Interviewer: The target is a bacterial iron transporter, possibly just one domain of it: MKLSELKKGQSARIVAMPSSGGLRKRLAEMGMLVGEVVRVEGVAPLGDPVELLVRRYRLTLRKSEIGNITVEEVQ

The starting design is a 70-residue minibinder: SYDVEELEELAEALANALASGASKEAIFEISFRLQKKMLELENDDSEEAKRLKEEGDRLVDEVQEKFANQ

Here is the predicted structure of the unmutated complex.
Amino acid sequence: MKLSELKKGQSARIVAMPSSGGLRKRLAEMGMLVGEVVRVEGVAPLGDPVELLVRRYRLTLRKSEIGNITVEEVQ
Amino acid sequence: SYDVEELEELAEALANALASGASKEAIFEISFRLQKKMLELENDDSEEAKRLKEEGDRLVDEVQEKFANQ
Repeated sequence: MKLSELKKGQSARIVAMPSSGGLRKRLAEMGMLVGEVVRVEGVAPLGDPVELLVRRYRLTLRKSEIGNITVEEVQ
Repeated sequence: SYDVEELEELAEALANALASGASKEAIFEISFRLQKKMLELENDDSEEAKRLKEEGDRLVDEVQEKFANQ
């Protein structure tokens, strides 16, 4: 499933990142790496942006930034 | 340097884990550590670091291919 499909309170493991480019690098620098577990902490009323918890850090990302991230739900 | 040695050790560990059929959790944990080390060495332009970062990228792609279809 895609990371953008998660609801508030769901946790998932990243299994695939975008193939390459500046977006992949920027996300990786924020801790969005293959194998990492993320939790959706908030979703704005229109479904964008999304607040994620990555380890102990909160990240606010748009669906255009996370739309190509494949995850598997955990818990 | 110690950082480049650690990068090499992580790449070798991931390659071995993939070849031996280690647990999904082990493969993901090694993959995470490898990617973090590659980021720490992002600006290391030595030939050894560049080679290892390229190998690390290939190994992470293999992890993605292995698990993206589950």

How does it sit?

Designer: Along helix 2, the binder's Phe28, Phe32, Gln35, Lys36 and Leu39 lie across a patch centered on the target's Leu33 and Val34, while its Lys24 pairs with target Glu72. Helix 3 adds Val60, Asp61 and Gln64. All structures here are computed, and every effect on binding is a prediction drawn from the modelled interface, not a measurement.

Interviewer: Each step changes the binder's best design so far, the reference. What do p.Lys24Arg and p.Ser31Pro do in helix 2?

Designer: Predicted affinity is lower, so both are dropped. Lys24 forms a salt bridge with target Glu72, and Ser31 grazes target Val34, but the variant has no reliable placement. Proline may distort the helix, though the changes can't be separated.

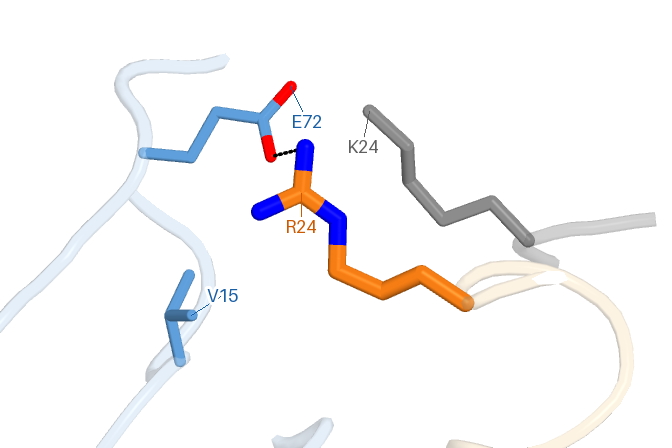
The p.Lys24Arg change near target Val15 and Glu72, with the old side chain gray, the new one orange and target residues blue. These views use one predicted model apiece and draw its polar contacts as dashes; only those that persist from model to model count as bonds in the text.

Interviewer: And p.Phe28Trp, in the same helix?

Designer: It is computed to be unfavorable, and Phe28 stays. Phenylalanine rests against target Arg13, Val15, Val34 and Gly35. With tryptophan the docking becomes uncertain, perhaps because the larger ring doesn't fit.

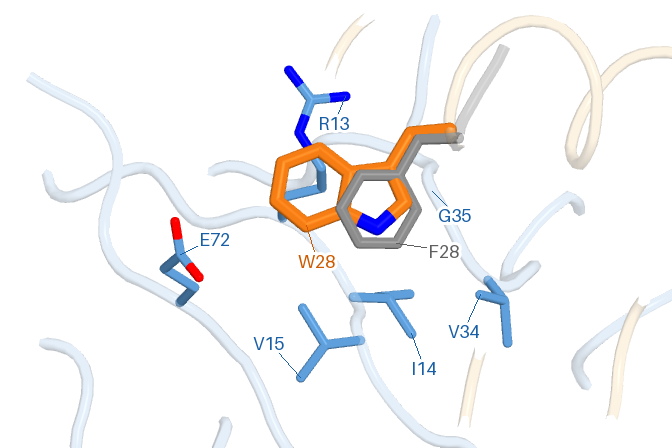
The p.Phe28Trp change with target Arg13, Val15, Val34 and Gly35.

Interviewer: What about p.Phe32Asn, a turn further along?

Designer: That is predicted to strengthen binding, and it becomes the reference. Phenylalanine lies against target Leu33, Glu36 and Arg55; asparagine instead hydrogen-bonds to Glu36. This partly charged spot may prefer something smaller than a ring, even though binder Lys36 now approaches the like-charged target Arg55.

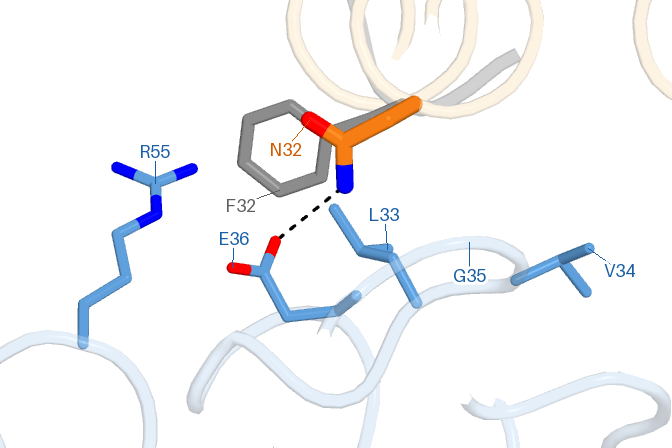
The p.Phe32Asn change with target Leu33, Glu36 and Arg55.

Interviewer: Next is p.Glu29Asp, also in helix 2.

Designer: Predicted affinity is essentially unchanged, so the reference stands. Neither acid keeps a steady contact with the target.

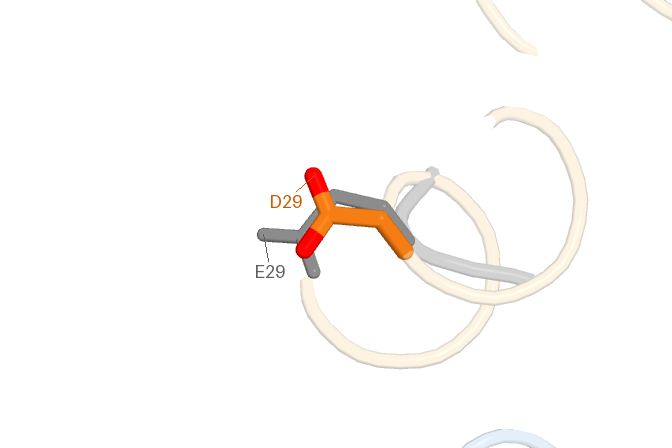
The p.Glu29Asp change, with no target residue close enough to draw.

Interviewer: How does p.Phe28Leu fare?

Designer: It is predicted to weaken binding sharply and is discarded. No dependable arrangement emerges. Leucine is hydrophobic too, but probably can't cover the target surface from Arg13 and Val15 to Gly35 as the flat ring does.

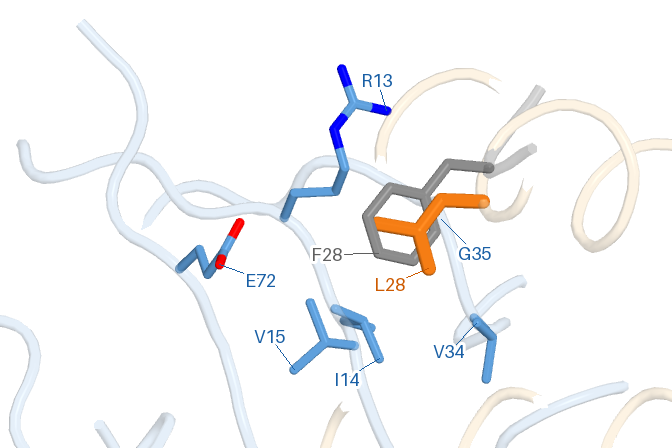
The p.Phe28Leu change with target Arg13, Val15, Val34 and Gly35.

Interviewer: What happens with p.Lys36Arg in helix 2 and p.Gln64Glu in helix 3?

Designer: Predicted affinity is higher, and both carry forward. Arg36 keeps lysine's salt bridge to target Glu36. Glu64 preserves glutamine's packing on target Ala16 and Val34 and its hydrogen bond to the Met17 backbone, while adding a salt bridge to target Arg24. That pairing plausibly helps, but neither change appears alone.

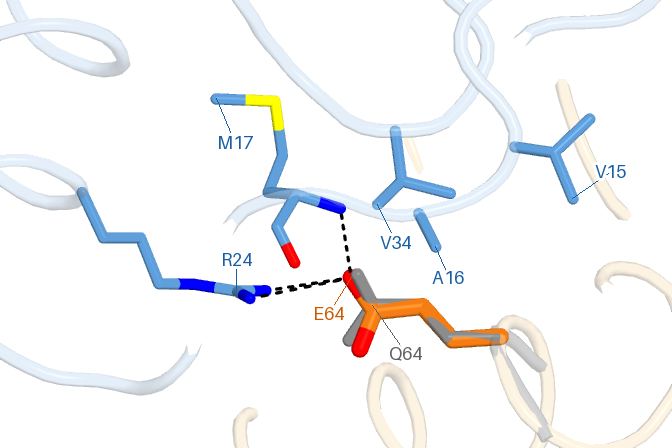
The p.Gln64Glu change with target Ala16, Met17, Arg24 and Val34.

Interviewer: And p.Ser31Phe?

Designer: It is computed to be strongly unfavorable, so serine remains. Serine only brushes target Val34, and with phenylalanine the binder finds no convincing position. The gap may be too narrow for a ring.

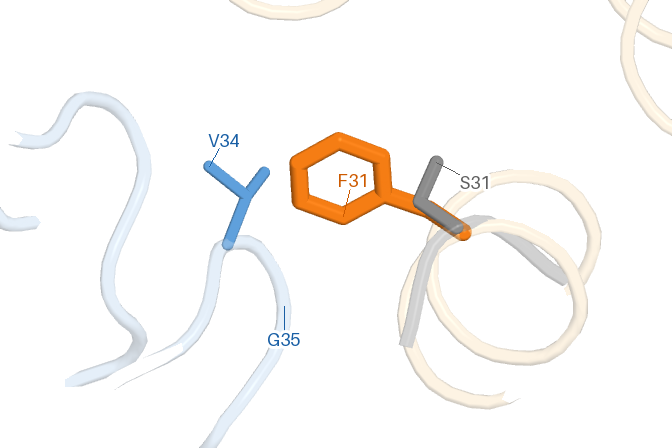
The p.Ser31Phe variant laid onto the earlier design's pose, with target Val34 and Gly35.

Interviewer: Now p.Lys24Val, with p.Glu42Ile in the loop after helix 2?

Designer: Predicted affinity is much lower, and neither is kept. Valine can't form lysine's salt bridge to target Glu72, while isoleucine removes an acid near the like-charged target Glu29. The resulting complex is too uncertain to apportion blame.

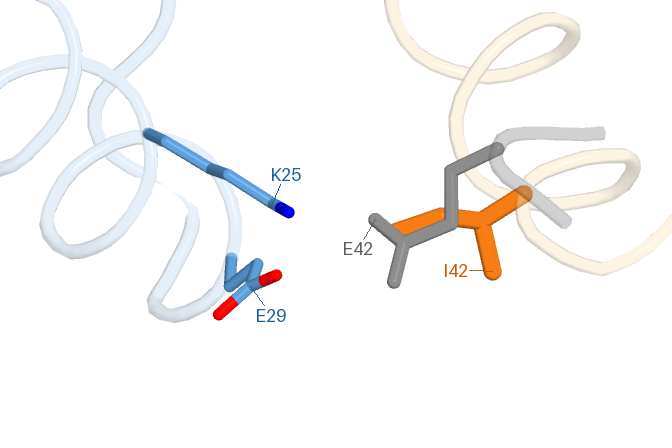
The p.Glu42Ile change with target Lys25 and Glu29.

Interviewer: What does p.Gln35Tyr do in helix 2?

Designer: It is predicted to weaken binding greatly, so Gln35 stays. Glutamine packs against target Leu33 and Val34 and hydrogen-bonds to the Val34 backbone. Tyrosine yields no trustworthy placement; its rigid ring probably can't reproduce that geometry.

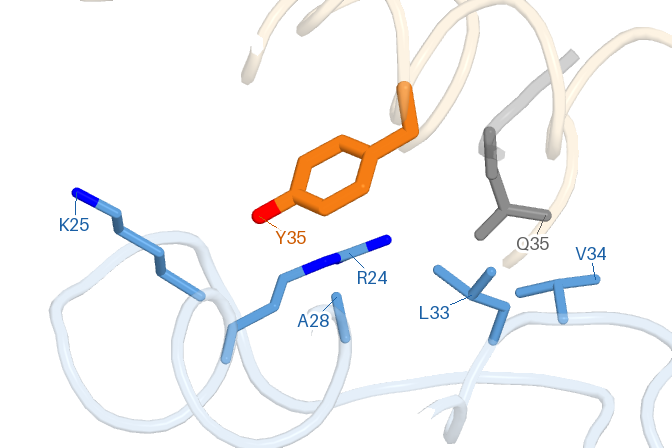
The p.Gln35Tyr change with target Leu33 and Val34.

Interviewer: How about p.Ser31Leu?

Designer: Predicted affinity is far lower, leaving the reference as it is. Leucine does press on target Val34, which serine only skims. However, binder Val60 loses that same valine, and binder Asn32 loses a hydrogen bond it has in the reference to target Arg55. The bulk seems to push neighboring contacts apart.

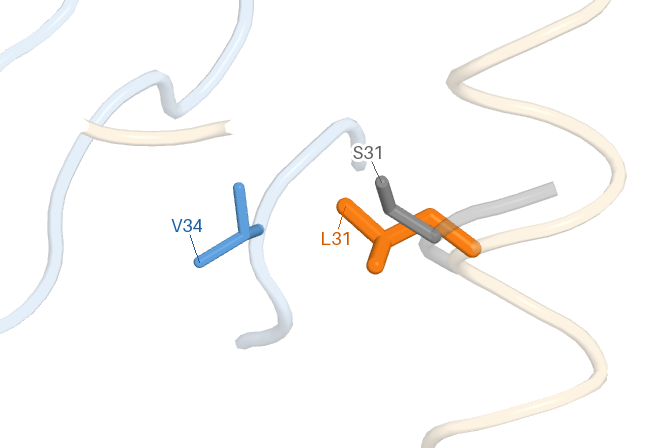
The p.Ser31Leu change with target Val34.

Interviewer: What of p.Asn32Val with p.Glu42Asp?

Designer: The pair is computed to be favorable and enters the reference. Val32 trades asparagine's hydrogen bonds to target Glu36 and Arg55 for packing on Gly35 and Glu36. Asp42 gains a salt bridge to target Lys25, though it remains near Glu29. Elsewhere, binder Ser31 gains a hydrogen bond to the target's Val34 backbone and binder Leu39 meets target Glu29, while Phe28 leaves Val34. The helix appears to reseat, and either change could be responsible.

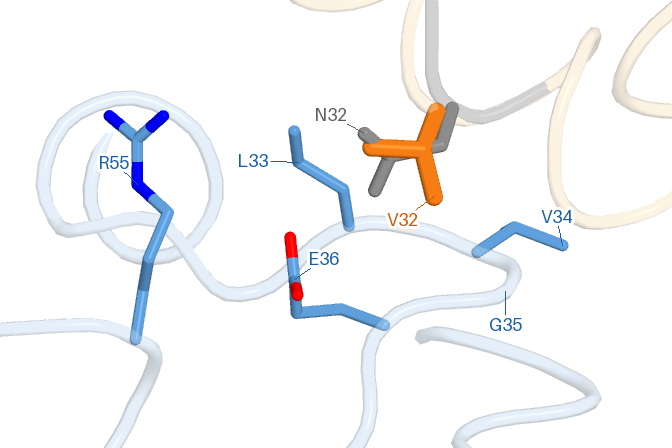
The p.Asn32Val change with target Gly35, Glu36 and Arg55.

Interviewer: On that reference, what about p.Phe28Leu with p.Lys53Arg in helix 3?

Designer: They are predicted to weaken binding and are set aside. Leu28 holds target Arg13 and Gly35 but loses Val15, the likely cost. Neither side chain at binder position 53 steadily touches the target.

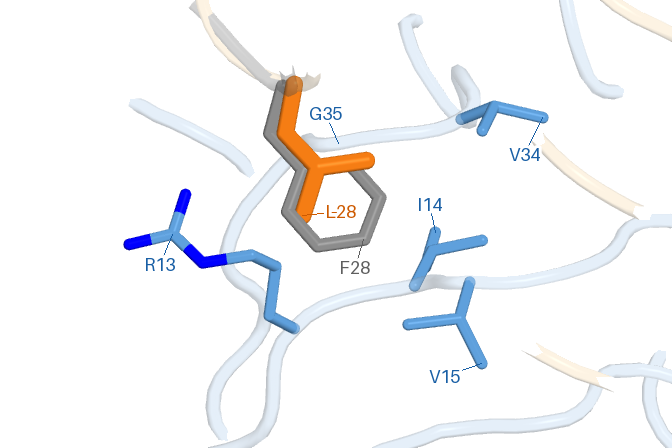
The p.Phe28Leu change with target Arg13, Val15 and Gly35.

Interviewer: And p.Tyr2Arg in helix 1, with p.Glu29Asp?

Designer: The computed effect is about neutral, so neither is adopted. Neither position has a lasting target contact before or after.

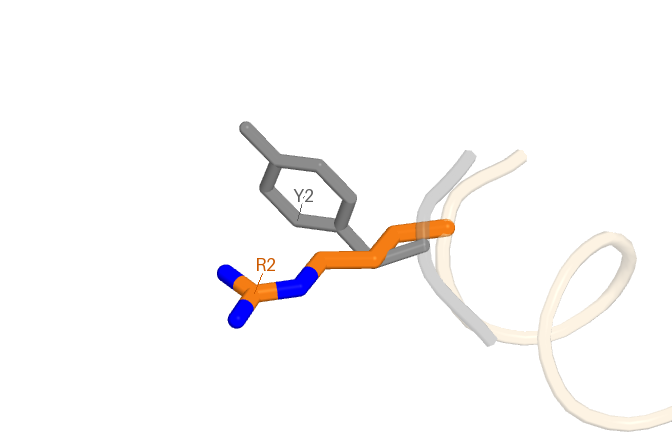
The p.Tyr2Arg change, with no target residue within drawing range.

Interviewer: What does p.Phe28Leu do alone on this reference?

Designer: Predicted affinity is lower, and phenylalanine is retained. Contact with target Val15 disappears again, while Arg13 and Gly35 remain. Leucine is therefore enough to cause a predicted loss, presumably through its smaller reach.

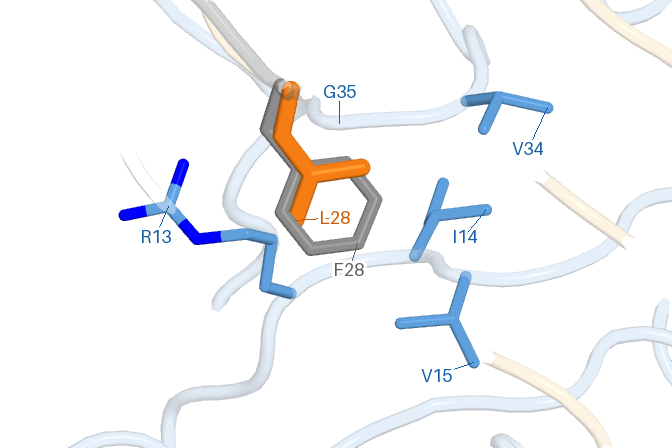
The p.Phe28Leu change beside target Arg13, Val15 and Gly35.

Interviewer: In helix 3, what about p.Asp61Glu with p.Glu64Arg?

Designer: They are computed to be highly unfavorable and aren't kept. Position 61 has no steady contact here with either acid. Arg64 keeps target Ala16 but loses Val34, the Met17 hydrogen bond and the Arg24 salt bridge. Placing a positive charge near that target arginine is the probable problem, and new packing of binder Ala68 on target Val15 doesn't compensate.

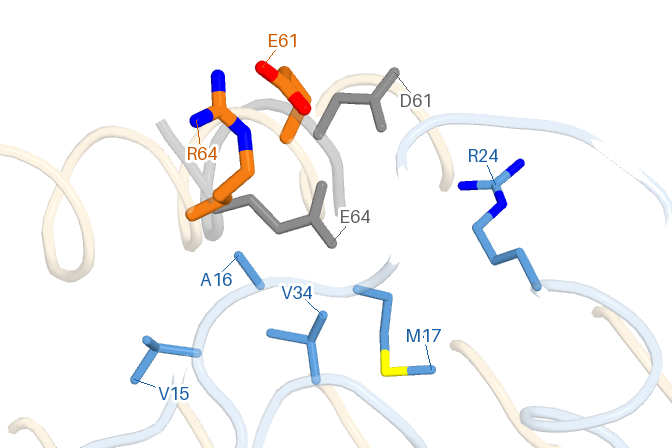
The p.Glu64Arg and p.Asp61Glu changes with target Ala16, Met17, Arg24 and Val34.

Interviewer: And p.Phe28Leu with p.Glu47Pro in helix 3?

Designer: This combination is predicted to weaken binding, so the reference holds. Leu28 again misses target Val15, and binder Val32 slips off target Glu36. Position 47 makes no steady contact either way, so proline's contribution is unclear.

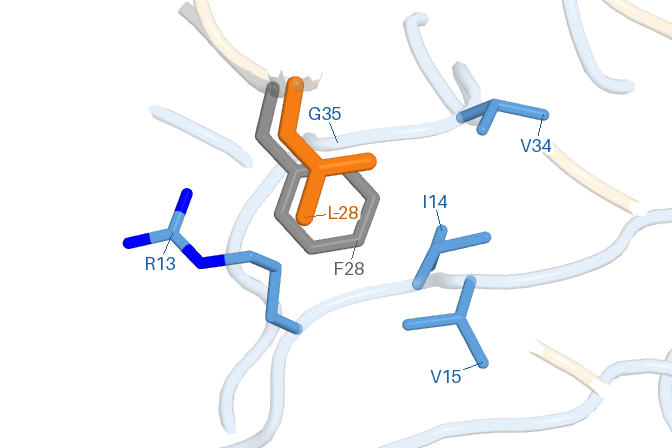
The p.Phe28Leu change near target Arg13, Val15 and Gly35.

Interviewer: What about p.Phe28Glu with p.Arg36Ala?

Designer: Predicted affinity is drastically lower, and both are rejected. The binder no longer docks reliably. Glutamate puts a charge where the ring covers target Val15 and Gly35, and alanine can't bridge to target Glu36. Both could contribute.

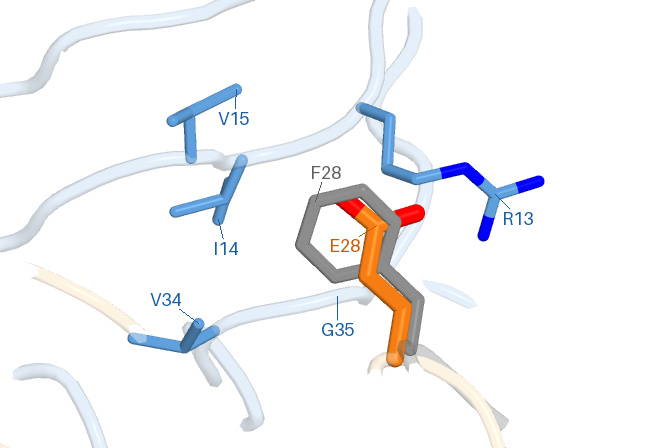
The p.Phe28Glu change with target Arg13, Val15 and Gly35.

Interviewer: Which design comes out best overall?

Designer: The one carrying p.Phe32Val, p.Lys36Arg, p.Glu42Asp and p.Gln64Glu. Its interface is confidently modelled, and its predicted affinity is far higher than the starting design's.

Its sequence is: SYDVEELEELAEALANALASGASKEAIFEISVRLQRKMLELDNDDSEEAKRLKEEGDRLVDEVEEKFANQ

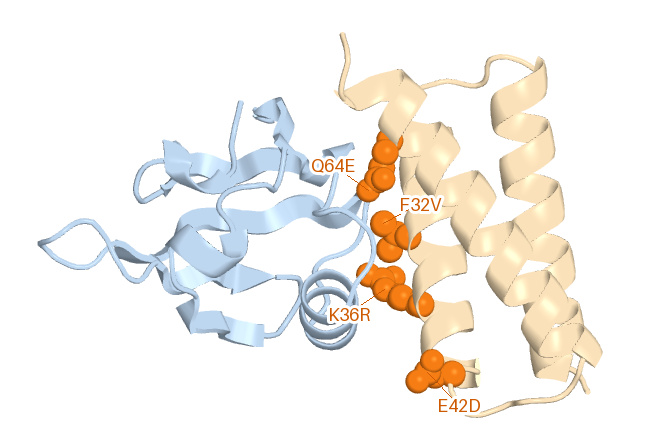
The final complex, with the target pale blue, the binder pale orange and side chains that differ from the start as orange spheres.

Interviewer: What does this target want from a binder?

Designer: The predictions favor close packing around the target's Val34, with backbone hydrogen bonds and matched charges nearby. On the binder, that means phenylalanine at 28 covering target Arg13, Val15 and Gly35, serine at 31 and glutamine at 35 bonding to the Val34 backbone, and something compact at 32. Binder Leu39 and Val60 extend the packing.

Around that core, the best design pairs binder Lys24 with target Glu72, Arg36 with target Glu36, Asp42 with target Lys25, and Glu64 with target Arg24, although none of those positions is changed in isolation.

The predictions argue against replacing Phe28, adding bulk at 31 or putting tyrosine at 35, and probably against a positive charge at 64. The changes at binder positions 2 and 29, which lack steady target contacts, make little computed difference.